Nanobody substitutions at the surface of ribosomal protein bS20

The starting design was a nanobody modelled against the helices of bS20, a protein of the bacterial small ribosomal subunit. All structures and binding effects described here came from computation rather than measurement.

Target sequence: MPRIKSQIARLKTNQRDNVVNKTRKSQLKTAIKKFEAVLATNNKDEILKATKQVESVIDSTARTGTIHRNKASRTKSRIQKQINKIMGAK

Starting nanobody: EVQLVESGGGVVQPGRSLRLSCAASGFTFSFYSMHWVRQAPGKGLEWIGNIYYGEPAYYNPSLKSLVTISRDDSTNTLYLQMNSLRAEDTAIYYCARDAILFGYDPGELDDLDSWGKGTLVTVSS

This is the structural model for those sequences.
């Protein structure tokens, strides 16, 4: 039955996909930690620049399916909430 | 260095209430969802709930009527209020931080990167 060879190929692909997803999650965590360091500077221009960068990484991570788009949207909303806190509530 | 220190545990009678505290240091508290997790003797870990800055808490549906999670970001303190305690609520209660900055997903225990040592609650007559 060809099913056995197909099952072996699927298992190997799933292992590779799991490694890629773990790597992309780690890259997202790294980008967010870099953004955190910029937030600590209280430099408004650098914070706005870093916000664009981290949101781009969040969106890219969602496009690849590594995180759900709802999680990406909520994360960006929470980042904006922290930006609003730092820049002063309007 | 990230530190989470739980307090407020002890021996209480059934039907009583208890409030646990978790003092956090070494990180920007408001950036993180904070979680409570408990482990009864001989059992696995049970997620209680989490809370993010400026948002309502989320709860394990089986515990929602018994617990209230709150946080005070001015003092970097997480709280767990437990009411109408029962013998089955006897457990070590852990405070934990979400690994993902600005994270929100309840129940993903693998995503908790920092844990306190826990505080023991014993509900006994």
């Amino acid at each position: 039955m060809p099913r056995i060879k197909s099952q072996i190929a699927r298992l190997k692909t799933n292992q590779r996909d799991n490694v890629v997803n773990k790597t992309r999650k780690s890259q997202l965590k790294t980008a967010i930690k870099k953004f955190e360091a910029v937030l600590a500077t209280n430099n408004k221009d650098e914070i706005l620049k870093a916000t664009k960068q981290v949101e781009s990484v969040i969106d890219s991570t969602a496009r690849t399916g590594t995180i759900h788009r709802n999680k990406a949207s909520r994360t960006k909303s929470r980042i904006q909430k922290q930006i609003n806190k730092i820049m002063g509530a309007k | 260095e990230v530190q989470l220190v739980e307090s407020g545990g002890g021996v209480v009678q059934p039907g009583r209430s208890l409030r646990l505290s978790c003092a956090a240091s070494g990180f920007t508290f408001s950036f993180y969802s904070m979680h409570w997790v408990r482990q009864a003797p001989g059992k696995g870990l049970e997620w209680i709930g989490n809370i993010y800055y400026g948002e309502p808490a989320y709860y394990n549906p089986s515990l929602k009527s018994l617990v209230t999670i709150s946080r005070d970001d001015s003092t970097n303190t997480l709280y767990l209020q437990m009411n109408s305690l029962r013998a089955e609520d006897t457990a070590i209660y852990y405070c934990a931080r979400d690994a993902i900055l600005f994270g929100y997903d309840p129940g993903e225990l693998d995503d908790l990167d920092s844990w306190g040592k826990g505080t023991l609650v014993t509900v006994s007559s």

Residues are numbered sequentially along each chain, without an antibody numbering scheme. All three binding loops touched the target. In CDR1, Ser30 hydrogen-bonded to target Gln82 and Lys85, while Phe31 lay against Glu36, Leu39 and Gln82. In CDR2, Tyr52 met target Arg78 and Gln82, Tyr53 rested on Lys81 and Lys85, and Glu55 formed salt bridges with Arg78 and Lys81. In CDR3, Leu101 touched target Ile32, Phe102 and Gly103 met Arg78, Tyr104 lay along Lys71 and Arg74, and Asp105 paired with Lys71. Each step was made from, and compared with, the best design so far, called the working design.

1. Changing phenylalanine 31 to tyrosine, tyrosine 52 to leucine and tyrosine 104 to phenylalanine was predicted to be harmful. The original rings had touched target residues including Leu39, Arg78 and Lys71, respectively. The variant could not be placed reliably, and no single substitution could be blamed.

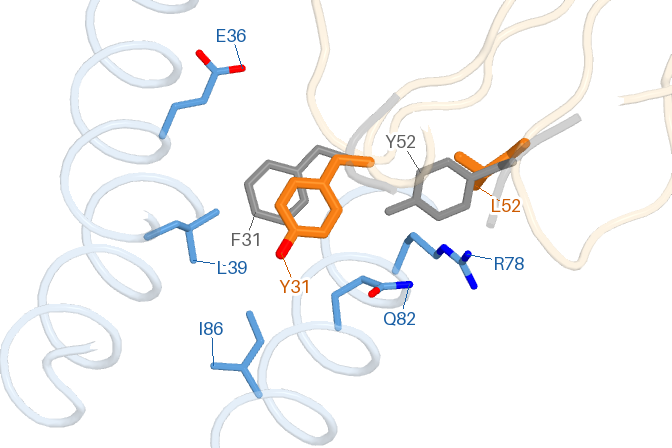
Phenylalanine 31 to tyrosine and tyrosine 52 to leucine, with old side chains gray, new ones orange, and target Glu36, Leu39, Arg78 and Gln82 blue. Here and below, any dashes link polar atoms that lie close in one sampled model; the discussion ignores those that don't recur across predictions.

2. Leucine 101 to arginine was also predicted to be harmful. Leucine had made a nonpolar contact with target Ile32. The new binding position was uncertain, but a positive charge plausibly suited neither that spot nor the basic surface around it.

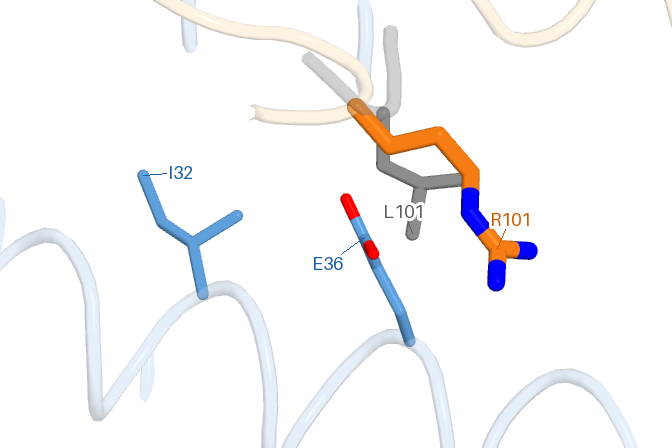
Leucine 101 to arginine, with target Ile32 and Glu36.

3. Tyrosine 52 to phenylalanine was predicted to be harmless but no better, so the start remained the working design. The ring stayed against target Arg78, while the hydrogen bond to Gln82 went with the hydroxyl. CDR1 lost some contacts and CDR3 gained others, which may have evened things out.

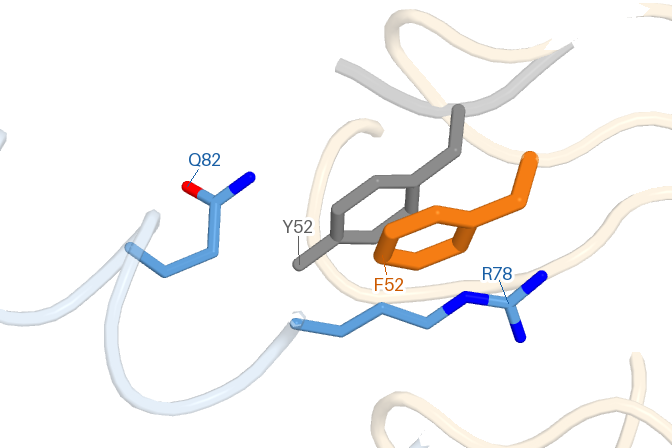
Tyrosine 52 to phenylalanine, with target Arg78 and Gln82.

4. Phenylalanine 31 to methionine was predicted to be very helpful and entered the working design. Methionine kept the contacts with target Glu36, Leu39 and Gln82 and also reached Ile32 and Phe35, while binder Thr28 gained hydrogen bonds to Glu36. The benefit probably came from CDR1 settling more fully onto this largely nonpolar patch, which need not require methionine itself.

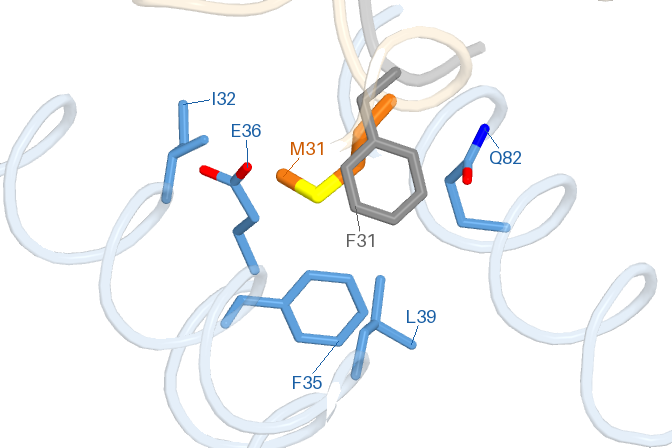
Phenylalanine 31 to methionine, among target Ile32, Phe35, Glu36, Leu39 and Gln82.

5. For tyrosine 104 to tryptophan the prediction was neutral, and tyrosine stayed. By now it only grazed target Arg74. The larger ring lay more fully against that residue, but the extra contact apparently added little.

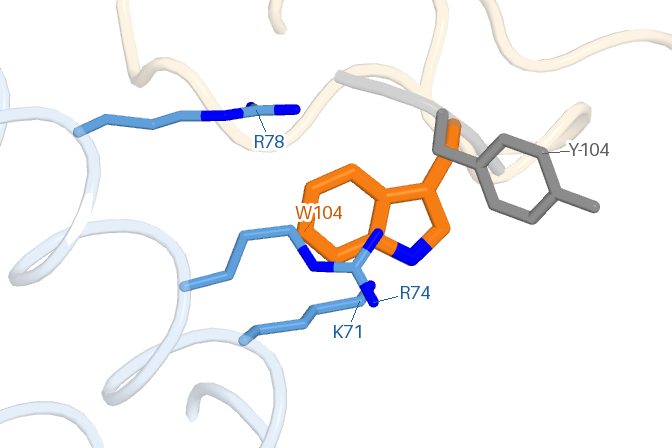
Tyrosine 104 to tryptophan, near target Lys71, Arg74 and Arg78.

6. Aspartate 111 to lysine was predicted to be very harmful. Aspartate had formed a salt bridge with target Lys25. No dependable arrangement emerged for the variant, but reversing the charge probably turned attraction into repulsion.

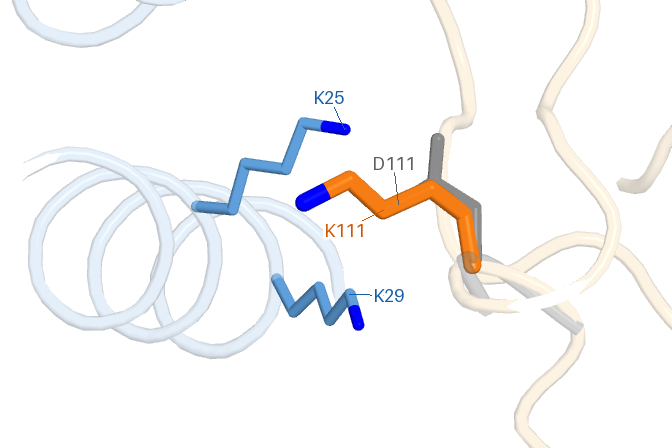
Aspartate 111 to lysine, overlaid on the earlier design's pose, with target Lys25 and Lys29.

7. Together, phenylalanine 27 to asparagine, alanine 99 to leucine and isoleucine 100 to arginine were predicted to do great harm. Phe27 had only brushed target Glu36, whereas Ala99 had rested on Lys29, and Ile100 on Leu28 and Lys29. Added bulk or positive charge there may have been responsible, although the variant's placement was too uncertain to tell.

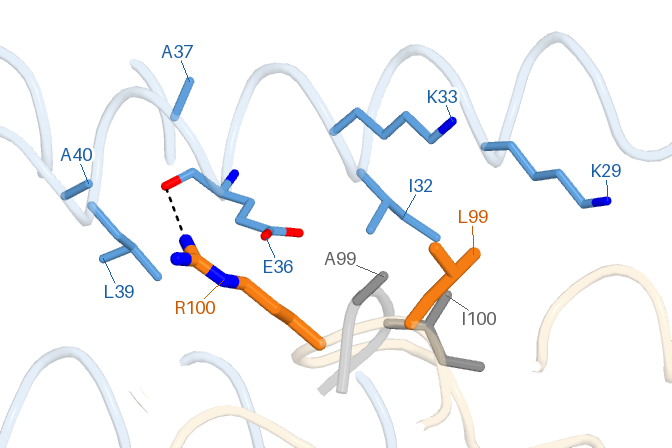
Isoleucine 100 to arginine and alanine 99 to leucine, with target residues including Lys29, Ile32, Lys33 and Glu36.

8. Glycine 103 to arginine was likewise predicted to be very harmful. Glycine had sat just within reach of target Arg78. The variant had no trustworthy binding position, perhaps because a long, positive side chain crowded the loop or repelled that arginine.

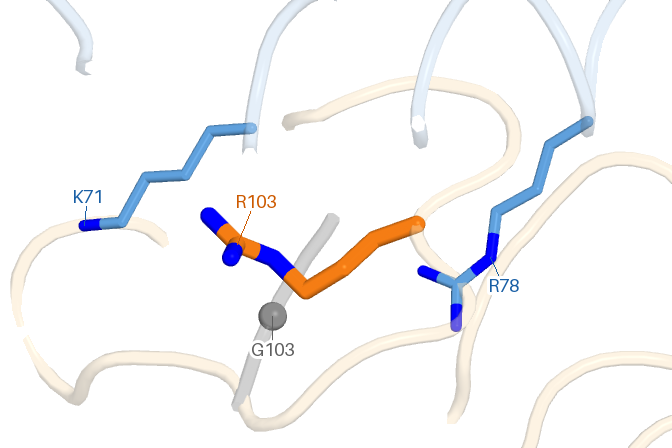
Glycine 103 to arginine, overlaid on the earlier design's pose, with target Lys71 and Arg78.

9. Phenylalanine 102 to glycine was predicted to be helpful and was carried forward with Met31. Phenylalanine had lain against target Lys71 and Arg74, its backbone hydrogen-bonded to Arg78. The glycine backbone bonded to Arg74 and Thr75 instead. Binder Ile100 also gained a backbone hydrogen bond to Thr75, and Asp111 a salt bridge with Lys71. Removing the side chain seemingly let the loop fit the helix more closely.

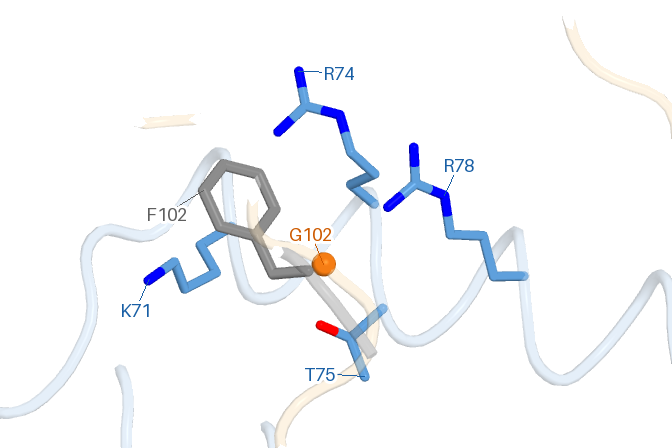
Phenylalanine 102 to glycine, beside target Lys71, Arg74, Thr75 and Arg78.

10. The combination of methionine 31 to phenylalanine, asparagine 50 to tyrosine and alanine 99 to glycine was predicted to be helpful, and all three joined the working design. Unlike at the start, Phe31 reached target Ile32 and Phe35, and it recovered a Leu39 contact that methionine had by then lost. Asn50 had made no consistent contact, whereas Tyr50 leaned on target Arg78 and hydrogen-bonded to it. Gly99 touched target Lys29 more lightly than alanine had. Elsewhere, binder Asp105 gained a salt bridge with Lys71, while Ser30 and Glu55 lost some contacts. Aromatic rings suit arginine's flat charged group, but the gain could not be assigned to Tyr50 alone.

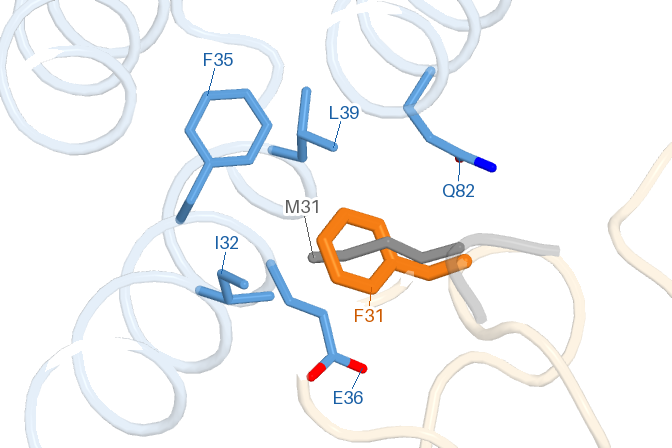
Methionine 31 to phenylalanine, among target Ile32, Phe35, Glu36, Leu39 and Gln82.

11. Glycine 99 to leucine, leucine 101 to proline and aspartate 111 to leucine were jointly predicted to be very harmful. Leu99 reached target Leu28 and Lys29, but Pro101 touched Thr75 in place of Ile32 and lost the backbone hydrogen bond to Arg78. Leu111 still lay against target Lys25 and Lys71, without aspartate's salt bridges. These losses apparently outweighed the gains, which included a bridge from binder Asp98 to Lys71.

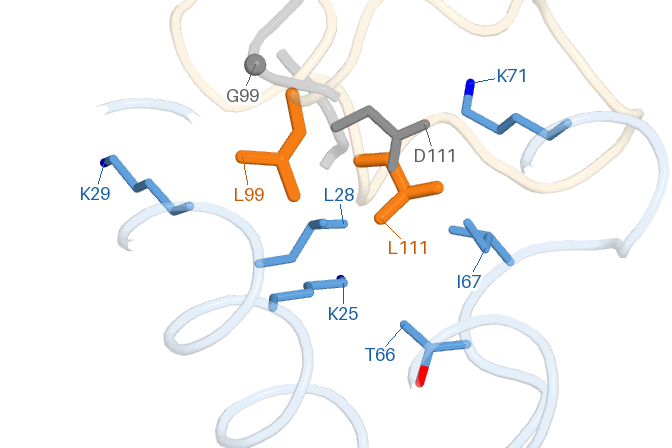
Aspartate 111 to leucine and glycine 99 to leucine, with target Lys25, Leu28, Lys29 and Lys71.

12. Changing tyrosine 52 to glutamine, isoleucine 100 to glutamate and aspartate 111 to lysine was predicted to be severely harmful. The step removed a ring from target Arg78, a nonpolar side chain from Leu28 and an acid from between Lys25 and Lys71. The new contacts could not be established, though the charge reversal at 111 had already been damaging alone.

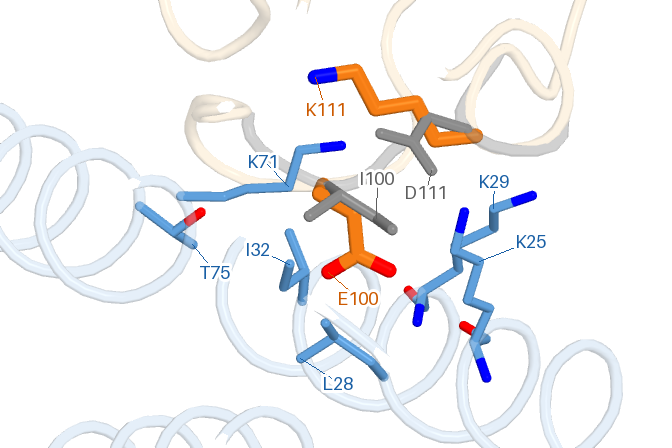
Isoleucine 100 to glutamate and aspartate 111 to lysine, overlaid on the earlier design's pose, with target Lys25, Leu28, Lys29 and Lys71.

13. Aspartate 105 to glutamine was predicted to be harmless, with no gain to carry forward. Salt bridges with target Lys71 and Arg74 gave way to a faint touch on Arg74. The contacts did not explain why this cost so little.

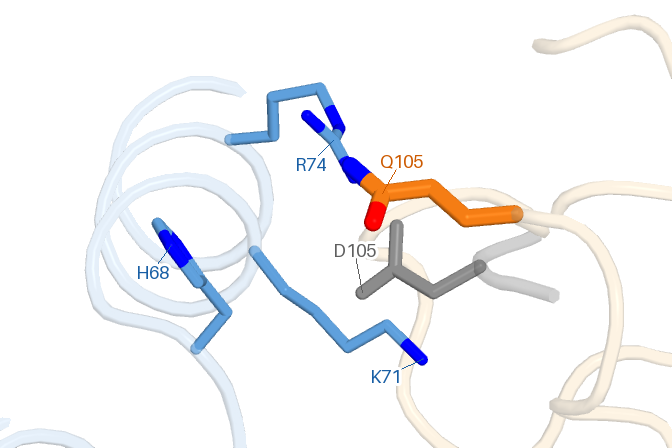
Aspartate 105 to glutamine, near target His68, Lys71 and Arg74.

14. For serine 30 to aspartate, tyrosine 50 to tryptophan and tyrosine 52 to glycine, the predicted effect was very harmful. Asp30 turned a hydrogen bond with target Lys85 into a salt bridge. However, Trp50 left Arg78 and only skimmed Arg74, Gly52 held no lasting contact, and CDR3 lost backbone hydrogen bonds. Stripping both tyrosines from Arg78 was a plausible cause.

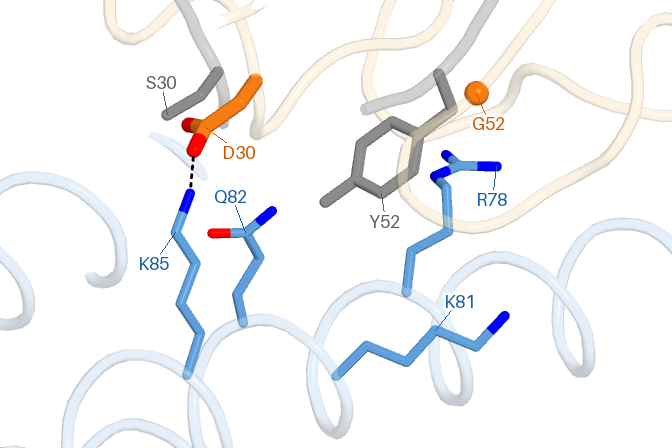
Serine 30 to aspartate and tyrosine 52 to glycine, with target Arg78, Lys81, Gln82 and Lys85.

15. Glycine 102 to glutamine was predicted to be very harmful. Its backbone hydrogen bonds to target Arg74 and Thr75 gave way to glancing contacts, and binder Ile100 lost its hold on Lys71 and Thr75. Both phenylalanine and glutamine had now fared worse than glycine, suggesting that the close fit needed glycine's small size or backbone freedom.

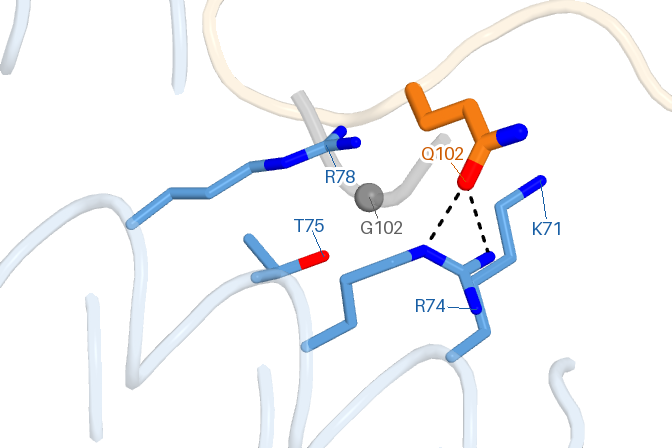
Glycine 102 to glutamine, beside target Lys71, Arg74, Thr75 and Arg78.

16. Made together, tyrosine 52 to phenylalanine, tyrosine 53 to proline and glycine 99 to isoleucine were predicted to be harmful. Phe52 touched target Arg78 and Gln82 without hydrogen bonds, Pro53 lost the contact with Lys85, and Ile99 met Lys29 and Lys33. CDR1 also lost hydrogen bonds. Since Phe52 had been tolerated in an earlier design, the other substitutions were the likelier causes.

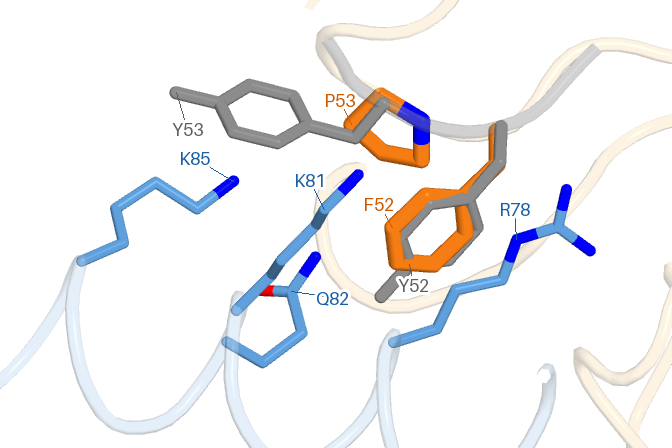
Tyrosine 52 to phenylalanine and tyrosine 53 to proline, with target Arg78, Lys81, Gln82 and Lys85.

17. Tyrosine 58 to tryptophan, arginine 97 to glutamate and aspartate 110 to lysine were predicted to be very harmful as a set. None of the new residues stayed in contact with the target. Tyr58 had only grazed Arg78, and Arg97 had sat near the like charge of Lys33, but Asp110 had made a salt bridge with Lys25 and a backbone hydrogen bond to Lys29. Its loss was the most plausible cause, though it was never tested alone.

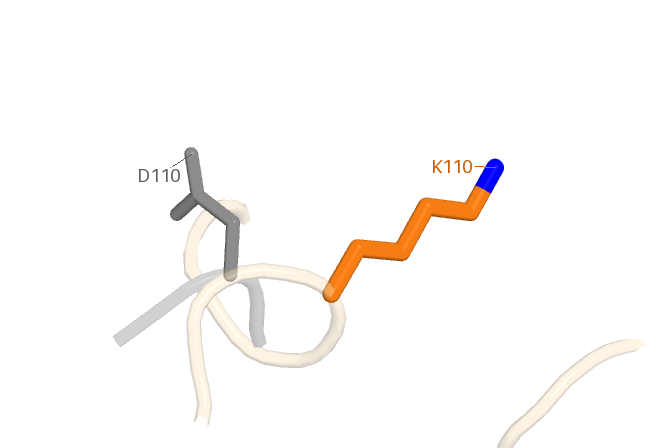
Aspartate 110 to lysine, with the old binder overlaid on the new pose and no target residue close enough to be drawn.

The best design overall came from step 10 and was predicted to bind far better than the start. It differed by asparagine 50 to tyrosine, alanine 99 to glycine and phenylalanine 102 to glycine, and its interface was modelled with confidence.

Final nanobody: EVQLVESGGGVVQPGRSLRLSCAASGFTFSFYSMHWVRQAPGKGLEWIGYIYYGEPAYYNPSLKSLVTISRDDSTNTLYLQMNSLRAEDTAIYYCARDGILGGYDPGELDDLDSWGKGTLVTVSS

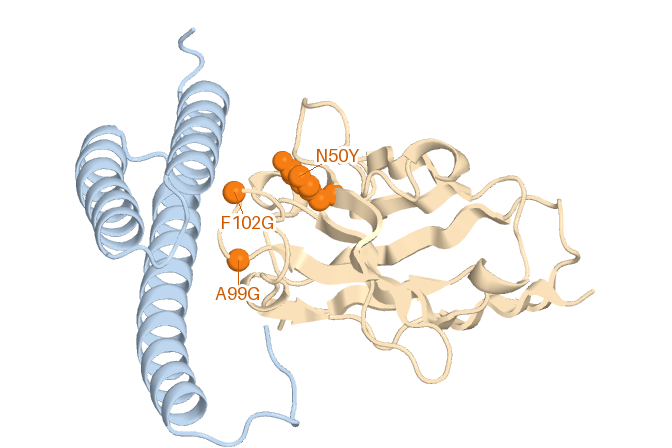
The whole final complex, with the target pale blue, the binder pale orange and side chains that differ from the start as orange spheres.

Against this target, the predictions favored a nonpolar side chain at binder position 31, either methionine or phenylalanine, seated so as to reach target Ile32 and Phe35. Binder Ile100 and Leu101 added nonpolar contact at Leu28 and Ile32. Around target Arg78, the favored design carried Tyr50 and Tyr52, with the hydroxyl at 52 appearing dispensable when tested alone. Binder Thr28, Ser30, Tyr32 and Glu55 supplied supporting polar contacts.

In CDR3, the predictions favored glycine at 102, where the backbone bonded to target Arg74 and Thr75, and acidic residues facing Lys25 and Lys71. The evidence was clearest for binder Asp111 and suggestive for Asp110, while Asp105 could be replaced by glutamine. The predictions argued against positive charge at 101, 103 and 111, and against a large side chain at 102. Bulk at 99 and proline at 53 or 101 were also suspect, though these appeared only alongside other substitutions.